# Reading side-chain swaps in a nanobody against Hfq

The target is the RNA-binding protein Hfq from Thermotogota: MAEKFNLQDRFLNILRINKIEVKVYLEGGFQTSGIVRSFDDYTILLEKSGEQSLVYKHAVKMMVPSKYIKLFQDTPTGTNE

The starting binder is a nanobody (VHH): QVQLVESGGGLVQPGGSLRLSCVDSRSFSDDYIMNWYRQAPGKERELVAALLFSGKTGYADSVKGRFTISRDNAKNTVYLQMRDLKPEDTAVYYCNLDNLRNPDDSPWGQGTQVTVSS

Folding the sequences together gives this model.
């Protein structure tokens, strides 16, 4: 469906723009956390307490934001009236 | 306060082309995704095209290959170039700035009518 364009980029941008701490669960049972500072197609740059981590997206199992995020705006509902 | 003004709609024959424009009074930033939506009579409003500040684009399957979203930062304008138009493209087209910082402040234009008929 069209409203799901670029979901991953949308999620990461919302975390980055709003400076929301995220917990990242990795392959092998490791986990890390921080603020998303930047990302590209392959990597995510996290920062926490002055420490930086470059996380490779293919190693990420799940990301859990520290608070609720609204992913999508509300759109007008119903017919075209 | 953001004001979005669409233009470029009209009546066109099947196979024709139109270019929609959306002028925004704000400077564009990476806090926004620029969208075109459309709403046909009796249907839900649907996302047609999206442009991230990075330049990445997304399109609904029904328009992929025929529609192109772009922007001109010097003019604060977002475009939707529509080619090979079909009767099913008939709808009111809306531009929208999807505010990733505050989704509840995501302004909409009033819409421009596109009608494709012979």
């Amino acid at each position: 469906m069209a409203e799901k364009f670029n979901l991953q980029d949308r999620f990461l941008n919302i975390l980055r723009i709003n400076k929301i701490e995220v917990k990242v669960y990795l392959e092998g049972g490791f986990q890390t956390s921080g603020i998303v500072r930047s990302f590209d197609d392959y990597t995510i740059l996290l920062e926490k307490s002055g420490e930086q981590s470059l996380v490779y997206k293919h190693a990420v199992k799940m990301m859990v934001p520290s608070k609720y995020i609204k992913l999508f705006q509300d759109t007008p509902t119903g017919t075209n009236e | 306060q953001v004001q979005l003004v669409e233009s470029g709609g009209g009546l066109v024959q099947p196979g024709g082309s139109l270019r929609l424009s959306c002028v925004d009074s704000r400077s564009f930033s990476d806090d926004y995704i620029m969208n075109w939506y459309r709403q046909a009579p009796g249907k839900e409003r649907e996302l047609v095209a999206a442009l991230l500040f990075s330049g990445k684009t997304g399109y609904a399957d029904s328009v992929k290959g025929r529609f192109t979203i772009s922007r001109d930062n010097a003019k604060n304008t977002v475009y939707l170039q529509m080619r090979d138009l079909k009767p099913e493209d008939t709808a009111v087209y809306y531009c929208n700035l999807d505010n990733l910082r505050n989704p509840d402040d995501s302004p909409w234009g009033q819409g421009t009518q596109v009608t494709v008929s012979s």

The site on Hfq combines a largely helical stretch from Lys4 to Asn18, the loop residue Asp41, and a loop running from Lys70 to Thr79. Numbering is sequential along each chain, with no antibody scheme applied.

All structures and outcomes here come from computation, and none from experiment. Every swap is in the binder. Each candidate is compared with the parent, the best design so far, which changes only where stated.

## Candidate 1

What does Asp98→Val do in CDR3?

Prediction: The swap is deleterious. Asp98 forms a salt bridge with Hfq Arg10 and rests against Hfq Gln73, whereas the valine version finds no reliable placement. Valine probably gives up the charge pairing without reaching far enough to replace it with packing.

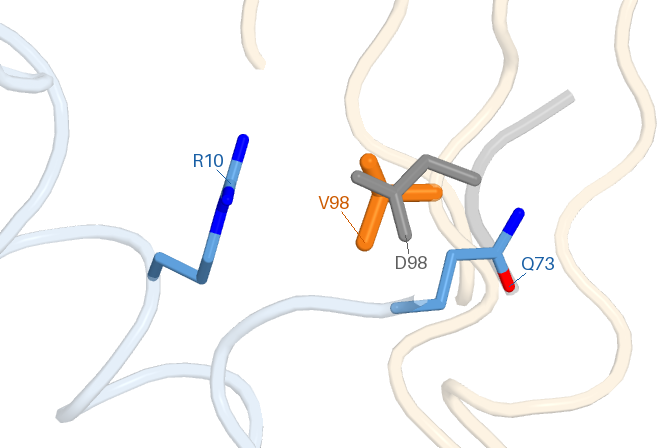
Asp98→Val beside Hfq Arg10 and Gln73, with the old side chain gray, the new one orange and target residues blue. Throughout, dashed lines are the polar contacts of just the one model drawn; the text follows the consensus of the predictions, so the two can differ.

## Candidate 2

How does Leu100→Ile/Arg101→Lys fare in CDR3?

Prediction: The modelled interaction gets weaker. Leu100 packs against Hfq Arg10, Ile14 and Ile17, while Arg101 lies against Hfq Ile17 and hydrogen-bonds to its backbone. Although the swaps preserve hydrophobicity and charge, the binding mode becomes uncertain, suggesting that shape matters along this helix.

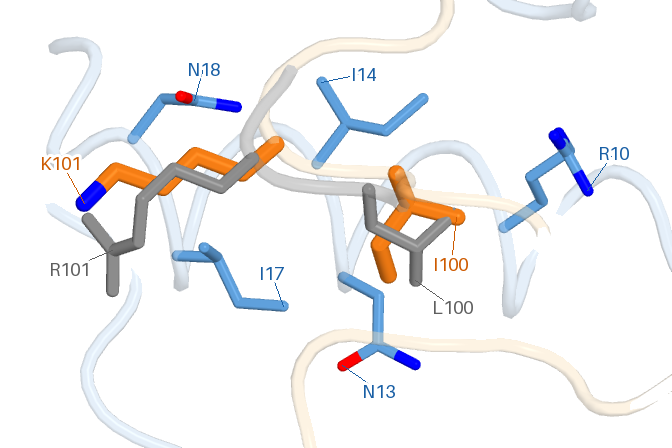
Leu100→Ile/Arg101→Lys near Hfq Arg10, Ile14 and Ile17.

## Candidate 3

What follows from Gly58→Thr/Pro103→Lys, in CDR2 and CDR3?

Prediction: The pair is deleterious. Gly58 grazes Hfq Phe5, and Pro103 leans on Hfq Lys70 and Gln73. The candidate cannot be placed dependably. Threonine may crowd the interface, or lysine may loosen the loop and repel Hfq Lys70.

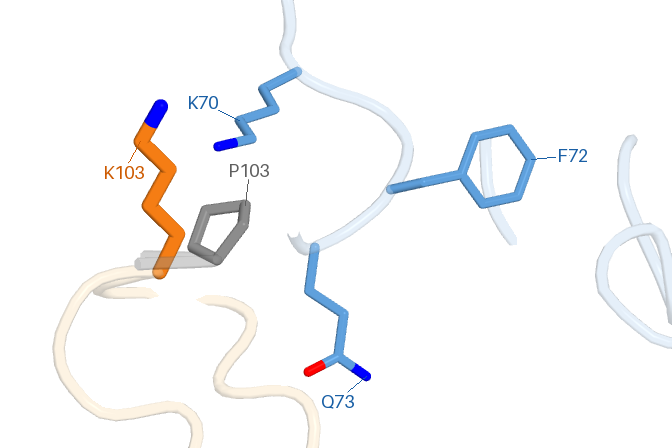
Pro103→Lys, overlaid on the parent's pose, near Hfq Lys70, Phe72 and Gln73.

## Candidate 4

What is the effect of Leu100→Gln/Arg101→Thr in CDR3?

Prediction: The modelled interaction weakens. The parent's packing on Hfq Ile14 and Ile17 gives way to an ill-defined complex. Polar glutamine and short threonine plausibly cover these greasy residues poorly, though their effects cannot be separated.

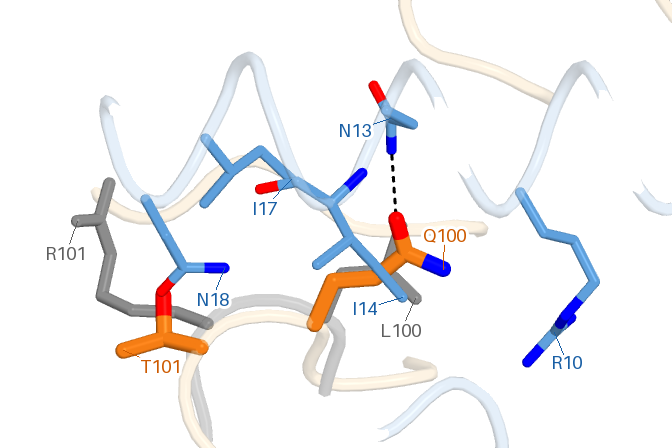
Leu100→Gln/Arg101→Thr near Hfq Ile14, Ile17 and Asn18.

## Candidate 5

How does the binder respond to Asn35→Arg/Tyr59→Arg, in CDR1 and CDR2?

Prediction: The combination is deleterious. Asn35 only brushes Hfq Gln73, as Tyr59 does Hfq Phe5, and with the arginines no clear binding mode emerges. Such faint contacts explain little, though added bulk and positive charge near Hfq Arg10 could contribute.

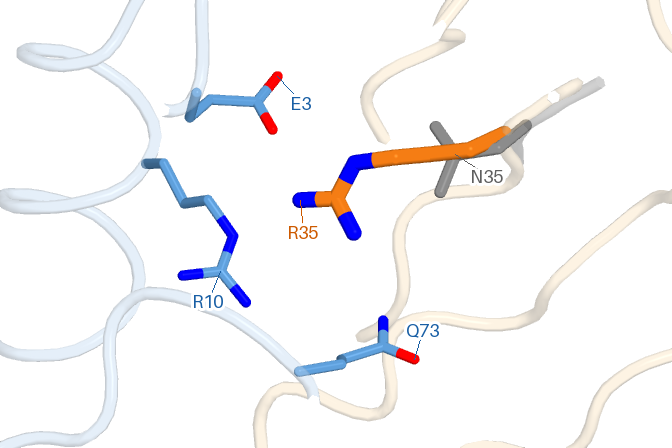
Asn35→Arg near Hfq Glu3, Arg10 and Gln73.

## Candidate 6

What happens with Asp98→Met/Leu100→Met in CDR3?

Prediction: The pair is highly beneficial, and this candidate becomes the parent. Position 98 trades its salt bridge with Hfq Arg10 for packing along Hfq Lys70, Leu71, Phe72 and Gln73. Position 100 shifts from Hfq Arg10 to Asn13, keeping Hfq Ile14 and Ile17 and its backbone hydrogen bond to Hfq Asn18.

Elsewhere, binder Ile33 picks up Hfq Arg10, binder Leu47 reaches Hfq Phe72, and the binder's Thr57 backbone bonds to Hfq Asn6. Binder Pro103 loses its packing, and binder Asn96 its hydrogen bond. Long, flexible, nonpolar side chains seem to suit these surfaces, but neither methionine can be credited alone.

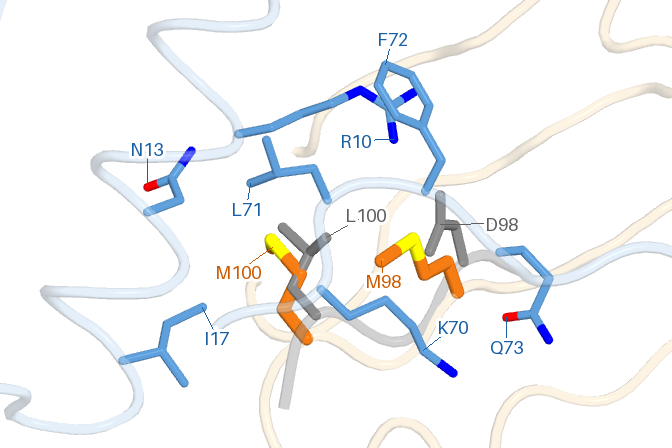
Asp98→Met/Leu100→Met near Hfq Asn13, Ile17, Leu71 and Phe72.

## Candidate 7

What does Ser106→Asn do in CDR3?

Prediction: The modelled interaction gets weaker. Asparagine hydrogen-bonds to Hfq Gln73 just as serine does, but binder Trp108 stops packing against that glutamine. In this parent, the larger side chain may disturb its neighbours without adding anything.

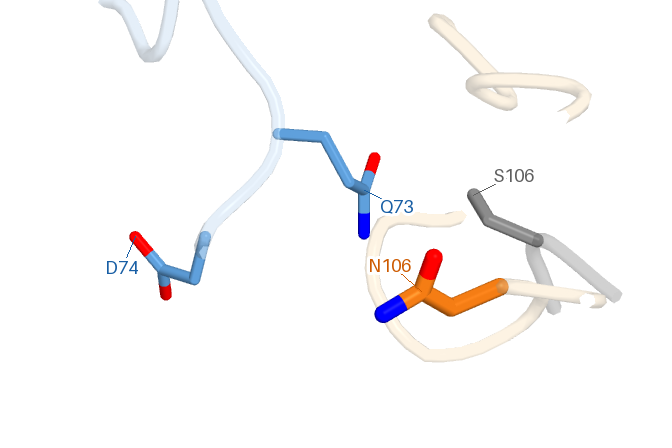
Ser106→Asn beside Hfq Gln73 and Asp74.

## Candidate 8

How does Lys56→Arg/Met98→Glu/Ser106→Asn fare, across CDR2 and CDR3?

Prediction: The set is strongly deleterious. In the parent, Lys56 pairs with Hfq Asp9 and Asp41, Met98 lies along Hfq Leu71 and Phe72, and Ser106 bonds to Hfq Gln73. The candidate has no settled position. Charge against that nonpolar patch is a likely cause, although the other swaps may contribute.

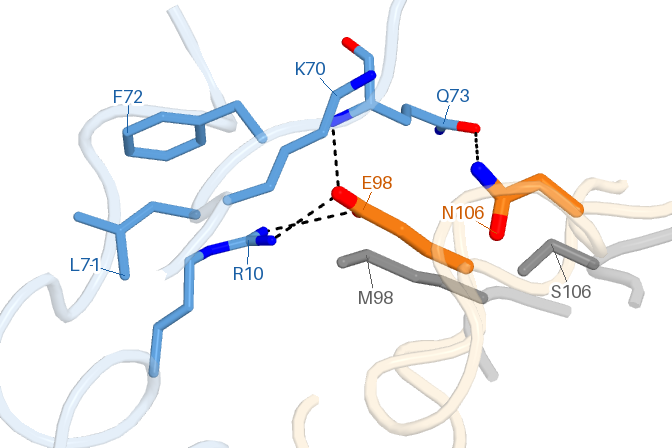
Met98→Glu/Ser106→Asn near Hfq Leu71, Phe72 and Gln73.

## Candidate 9

What comes of Asp30→Tyr/Gly58→His/Ser106→Asn, with a swap in each CDR?

Prediction: The modelled interaction becomes much weaker, and the fit is left unresolved. Tyrosine cannot reproduce Asp30's salt bridge with Hfq Arg16, and histidine adds a ring where Gly58 skims Hfq Lys4, Phe5 and Asn6. Either could add to the cost already seen for Asn106.

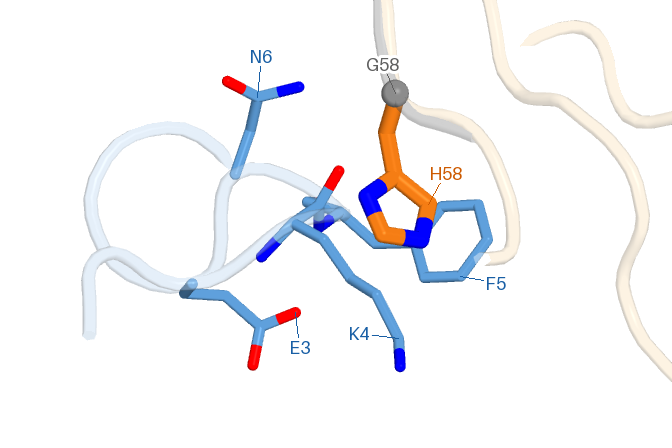
Gly58→His, overlaid on the parent's pose, near Hfq Lys4, Phe5 and Asn6.

## Candidate 10

What is the effect of Ile33→Leu/Asn96→Thr/Ser106→Glu, in CDR1 and CDR3?

Prediction: Together they are deleterious. Leu33 preserves the packing on Hfq Arg10, Thr96 replaces packing on Hfq Gln73 with a hydrogen bond, and binder Pro103 regains Hfq Lys70. However, Glu106 loses serine's bond to Hfq Gln73, and binder Trp108 also lets go of that residue. Those losses may outweigh the gains.

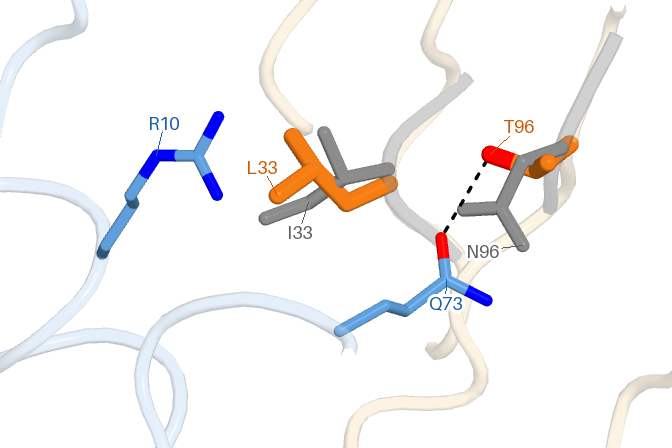
Ile33→Leu/Asn96→Thr beside Hfq Arg10 and Gln73.

## Candidate 11

What does Gly58→Tyr do in CDR2?

Prediction: This single swap is severely deleterious. Glycine sits in light contact with Hfq Lys4, Phe5 and Asn6, while the tyrosine version yields no trustworthy complex. There is probably little room here, which also fits the threonine and histidine candidates.

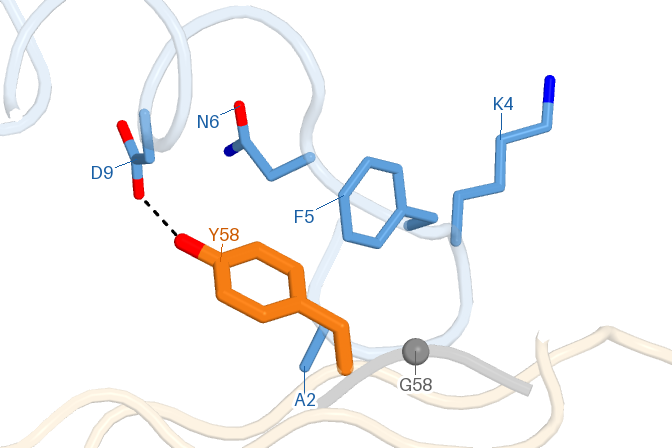
Gly58→Tyr near Hfq Lys4, Phe5 and Asn6.

## Candidate 12

How does Ile33→Arg/Tyr59→Trp/Ser106→Ile fare, spread over the three CDRs?

Prediction: The modelled interaction weakens sharply, leaving the binder's orientation in doubt. Arginine puts like charge where Ile33 packs against Hfq Arg10, tryptophan adds bulk beside Hfq Lys4 and Phe5, and isoleucine lacks the hydroxyl that bonds to Hfq Gln73. Any of these could be responsible.

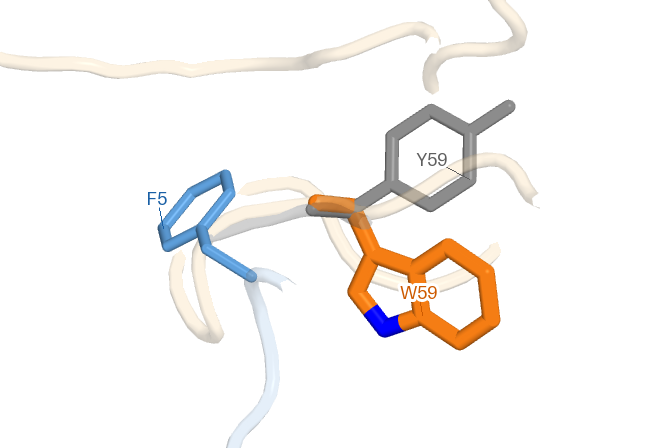
Tyr59→Trp, overlaid on the parent's pose, beside Hfq Phe5.

## Candidate 13

What happens with Met98→Glu alone in CDR3?

Prediction: The swap is strongly deleterious. Methionine's packing from Hfq Lys70 to Gln73 is replaced by no credible arrangement, even though glutamate restores the starting charge. Together with the aspartate and valine results, this suggests that position 98 benefits from both length and nonpolar character.

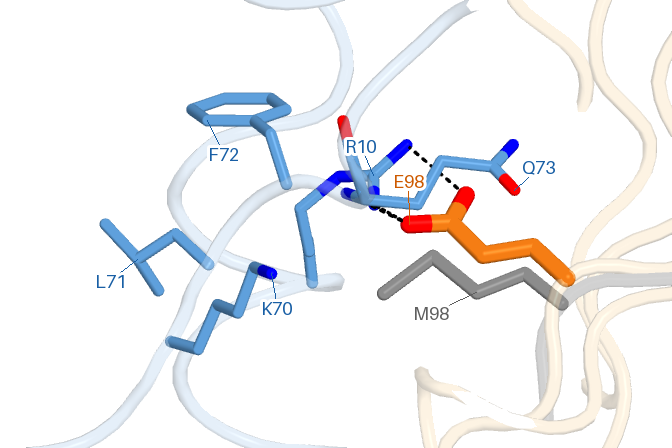
Met98→Glu near Hfq Arg10, Leu71 and Phe72.

## Candidate 14

What follows from Asp30→Pro/Lys56→Arg/Arg101→Phe, one in each CDR?

Prediction: The modelled interaction is far weaker, with no stable placement. Proline removes the charge facing Hfq Arg16, arginine reshapes the partner of Hfq Asp9 and Asp41, and phenylalanine cannot make Arg101's hydrogen bond to the Hfq Ile17 backbone. The blame cannot be apportioned.

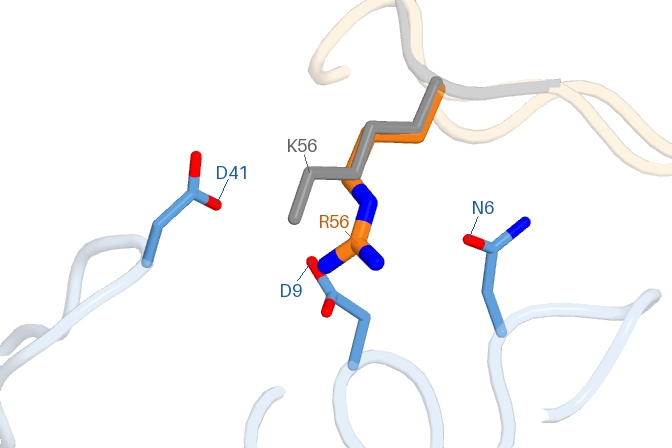
Lys56→Arg, overlaid on the parent's pose, near Hfq Asn6, Asp9 and Asp41.

## Candidate 15

What does Asp31→Ile do in CDR1?

Prediction: The swap is beneficial and is carried forward. Aspartate hardly reaches Hfq Ile17, whereas isoleucine packs against it, presumably a better match for a hydrocarbon side chain. Binder Pro103 regains Hfq Lys70, while binder Arg101 loses its hydrogen bond to the Hfq Ile17 backbone.

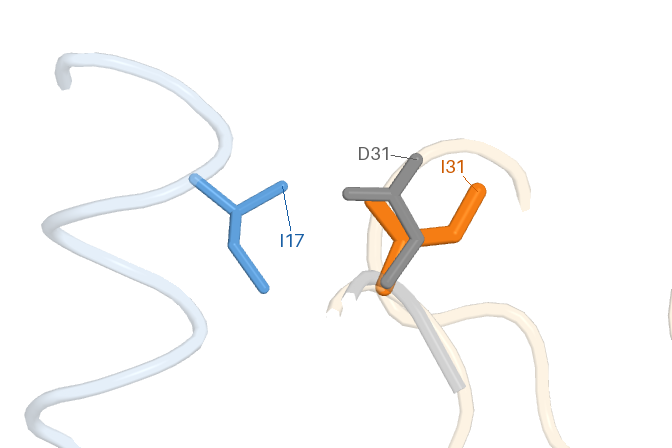
Asp31→Ile beside Hfq Ile17.

## Candidate 16

How does Tyr59→Arg fare alone in CDR2?

Prediction: The swap is neutral, so the parent stays. Tyrosine's glancing contact with Hfq Lys4 and Phe5 becomes a backbone-to-backbone hydrogen bond with Hfq Lys4, while binder Pro103 slips off Hfq Lys70. The new bond does not directly involve the side chain, which may explain the tolerance.

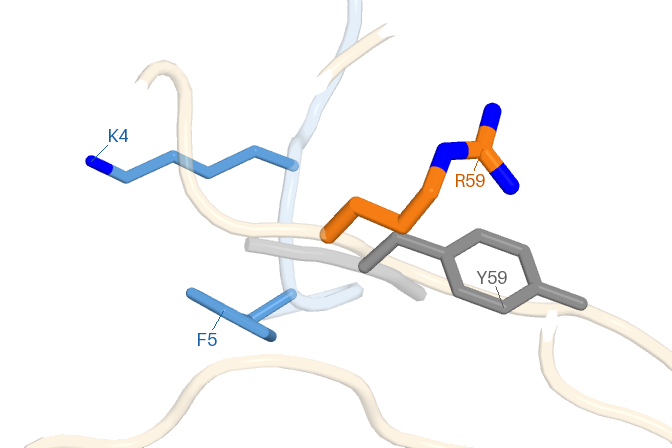
Tyr59→Arg near Hfq Lys4 and Phe5.

## Candidate 17

What comes of Met34→Glu/Asn96→Thr/Ser106→Asn, in CDR1 and CDR3?

Prediction: The modelled interaction gets stronger, and all three swaps enter the parent. Thr96 hydrogen-bonds to Hfq Gln73, where asparagine merely packed, and binder Asn35 also gains a bond to it. Asn106 keeps serine's bond to Hfq Gln73, adds packing there, and bonds to the Hfq Asp74 backbone. Binder Pro103 loses Hfq Lys70, and position 34 has no lasting target contact before or after.

Asn106 was deleterious alone in an earlier parent, so the gain probably depends on this polar network forming together.

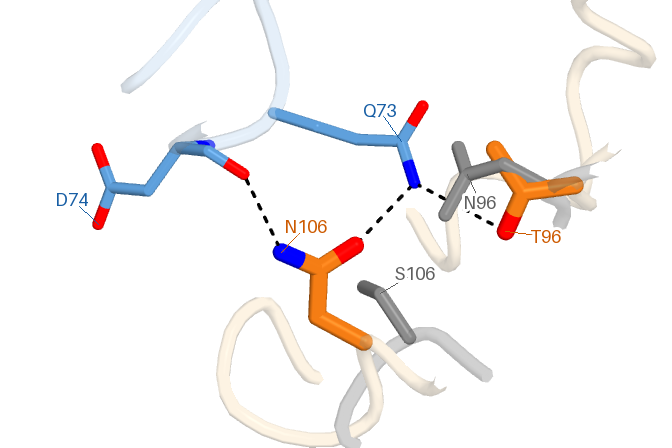
Asn96→Thr/Ser106→Asn beside Hfq Gln73 and Asp74.

## Candidate 18

What is the effect of Asp30→Asn/Tyr59→His, in CDR1 and CDR2?

Prediction: The pair is markedly deleterious. Asn30 drops the salt bridge and only skims Hfq Arg16 and Ile17, and binder Gln39 loses its bond to the Hfq Gly78 backbone. His59 retains the backbone bond to Hfq Lys4 that tyrosine makes in this parent. The missing charge is the likelier cause, though it is not tested alone.

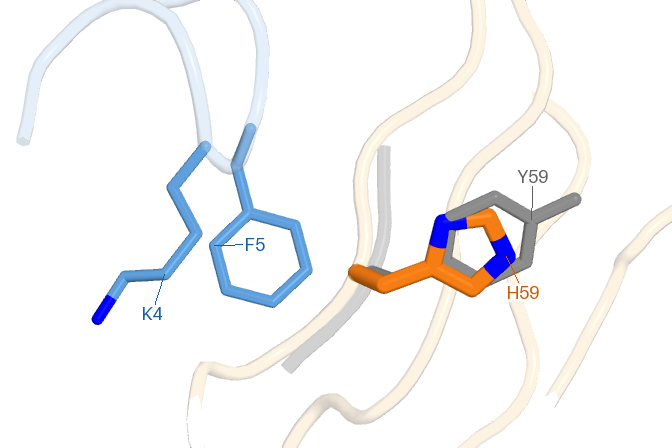
Tyr59→His near Hfq Lys4 and Phe5.

## Candidate 19

How does Thr57→Leu/Arg101→Gln fare, in CDR2 and CDR3?

Prediction: The pair is neutral and is not kept. Position 57 stays peripheral, brushing Hfq Asn6 but no longer Hfq Lys4. Glutamine packs against Hfq Ile17 as arginine does, so charge at 101 appears dispensable here. Binder Thr96 loses its bond to Hfq Gln73 without an evident net cost.

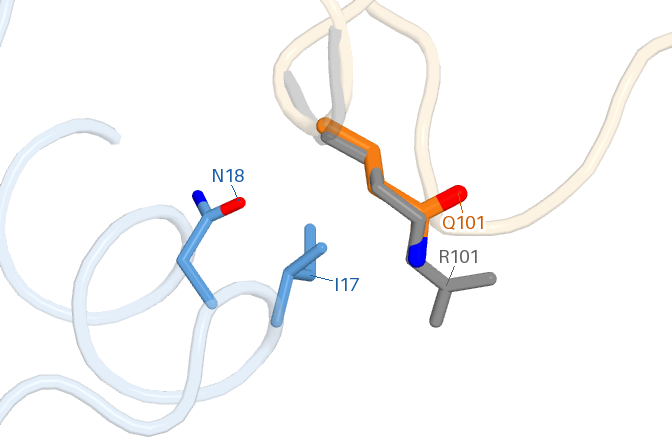
Arg101→Gln near Hfq Ile17 and Asn18.

## What this target wants

The best design is candidate 17: QVQLVESGGGLVQPGGSLRLSCVDSRSFSDIYIENWYRQAPGKERELVAALLFSGKTGYADSVKGRFTISRDNAKNTVYLQMRDLKPEDTAVYYCTLMNMRNPDDNPWGQGTQVTVSS

It carries Asp31→Ile/Met34→Glu/Asn96→Thr/Asp98→Met/Leu100→Met/Ser106→Asn. Its modelled interface is well defined, and its predicted interaction is much stronger than the starting binder's.

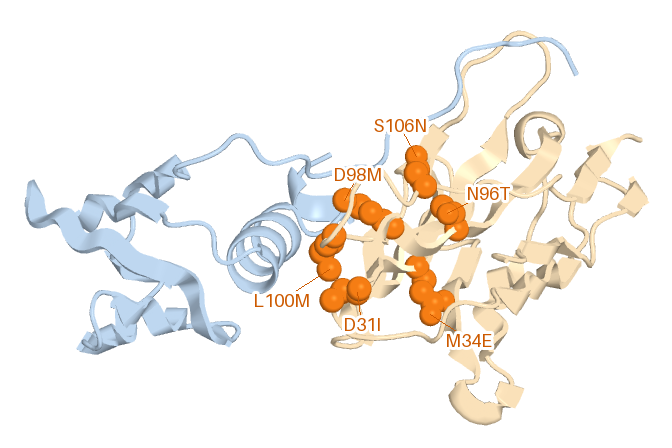
The final complex, with Hfq pale blue, the binder pale orange and side chains that differ from the start as orange spheres.

The predictions favor nonpolar packing on both halves of the site. Binder Met98 covers Hfq Leu71 and Phe72, binder Met100 lies along Hfq Asn13, Ile14 and Ile17, and binder Ile31 adds cover on Hfq Ile17. Around Hfq Gln73 they favor compact, uncharged hydrogen-bonding groups in combination: binder Asn35, Thr96 and Asn106.

They also favor keeping binder Asp30 opposite Hfq Arg16 and binder Lys56 opposite Hfq Asp9 and Asp41, although neither is swapped alone. The framework contributes too, with binder Leu47 against Hfq Phe5 and Phe72, and binder Arg45 and Trp108 against Hfq Thr75 and Pro76.

Binder positions 57, 59 and 101 tolerate some change. The predictions weigh against bulk at 58, acidic or short branched side chains at 98, and loss of the negative charge at 30.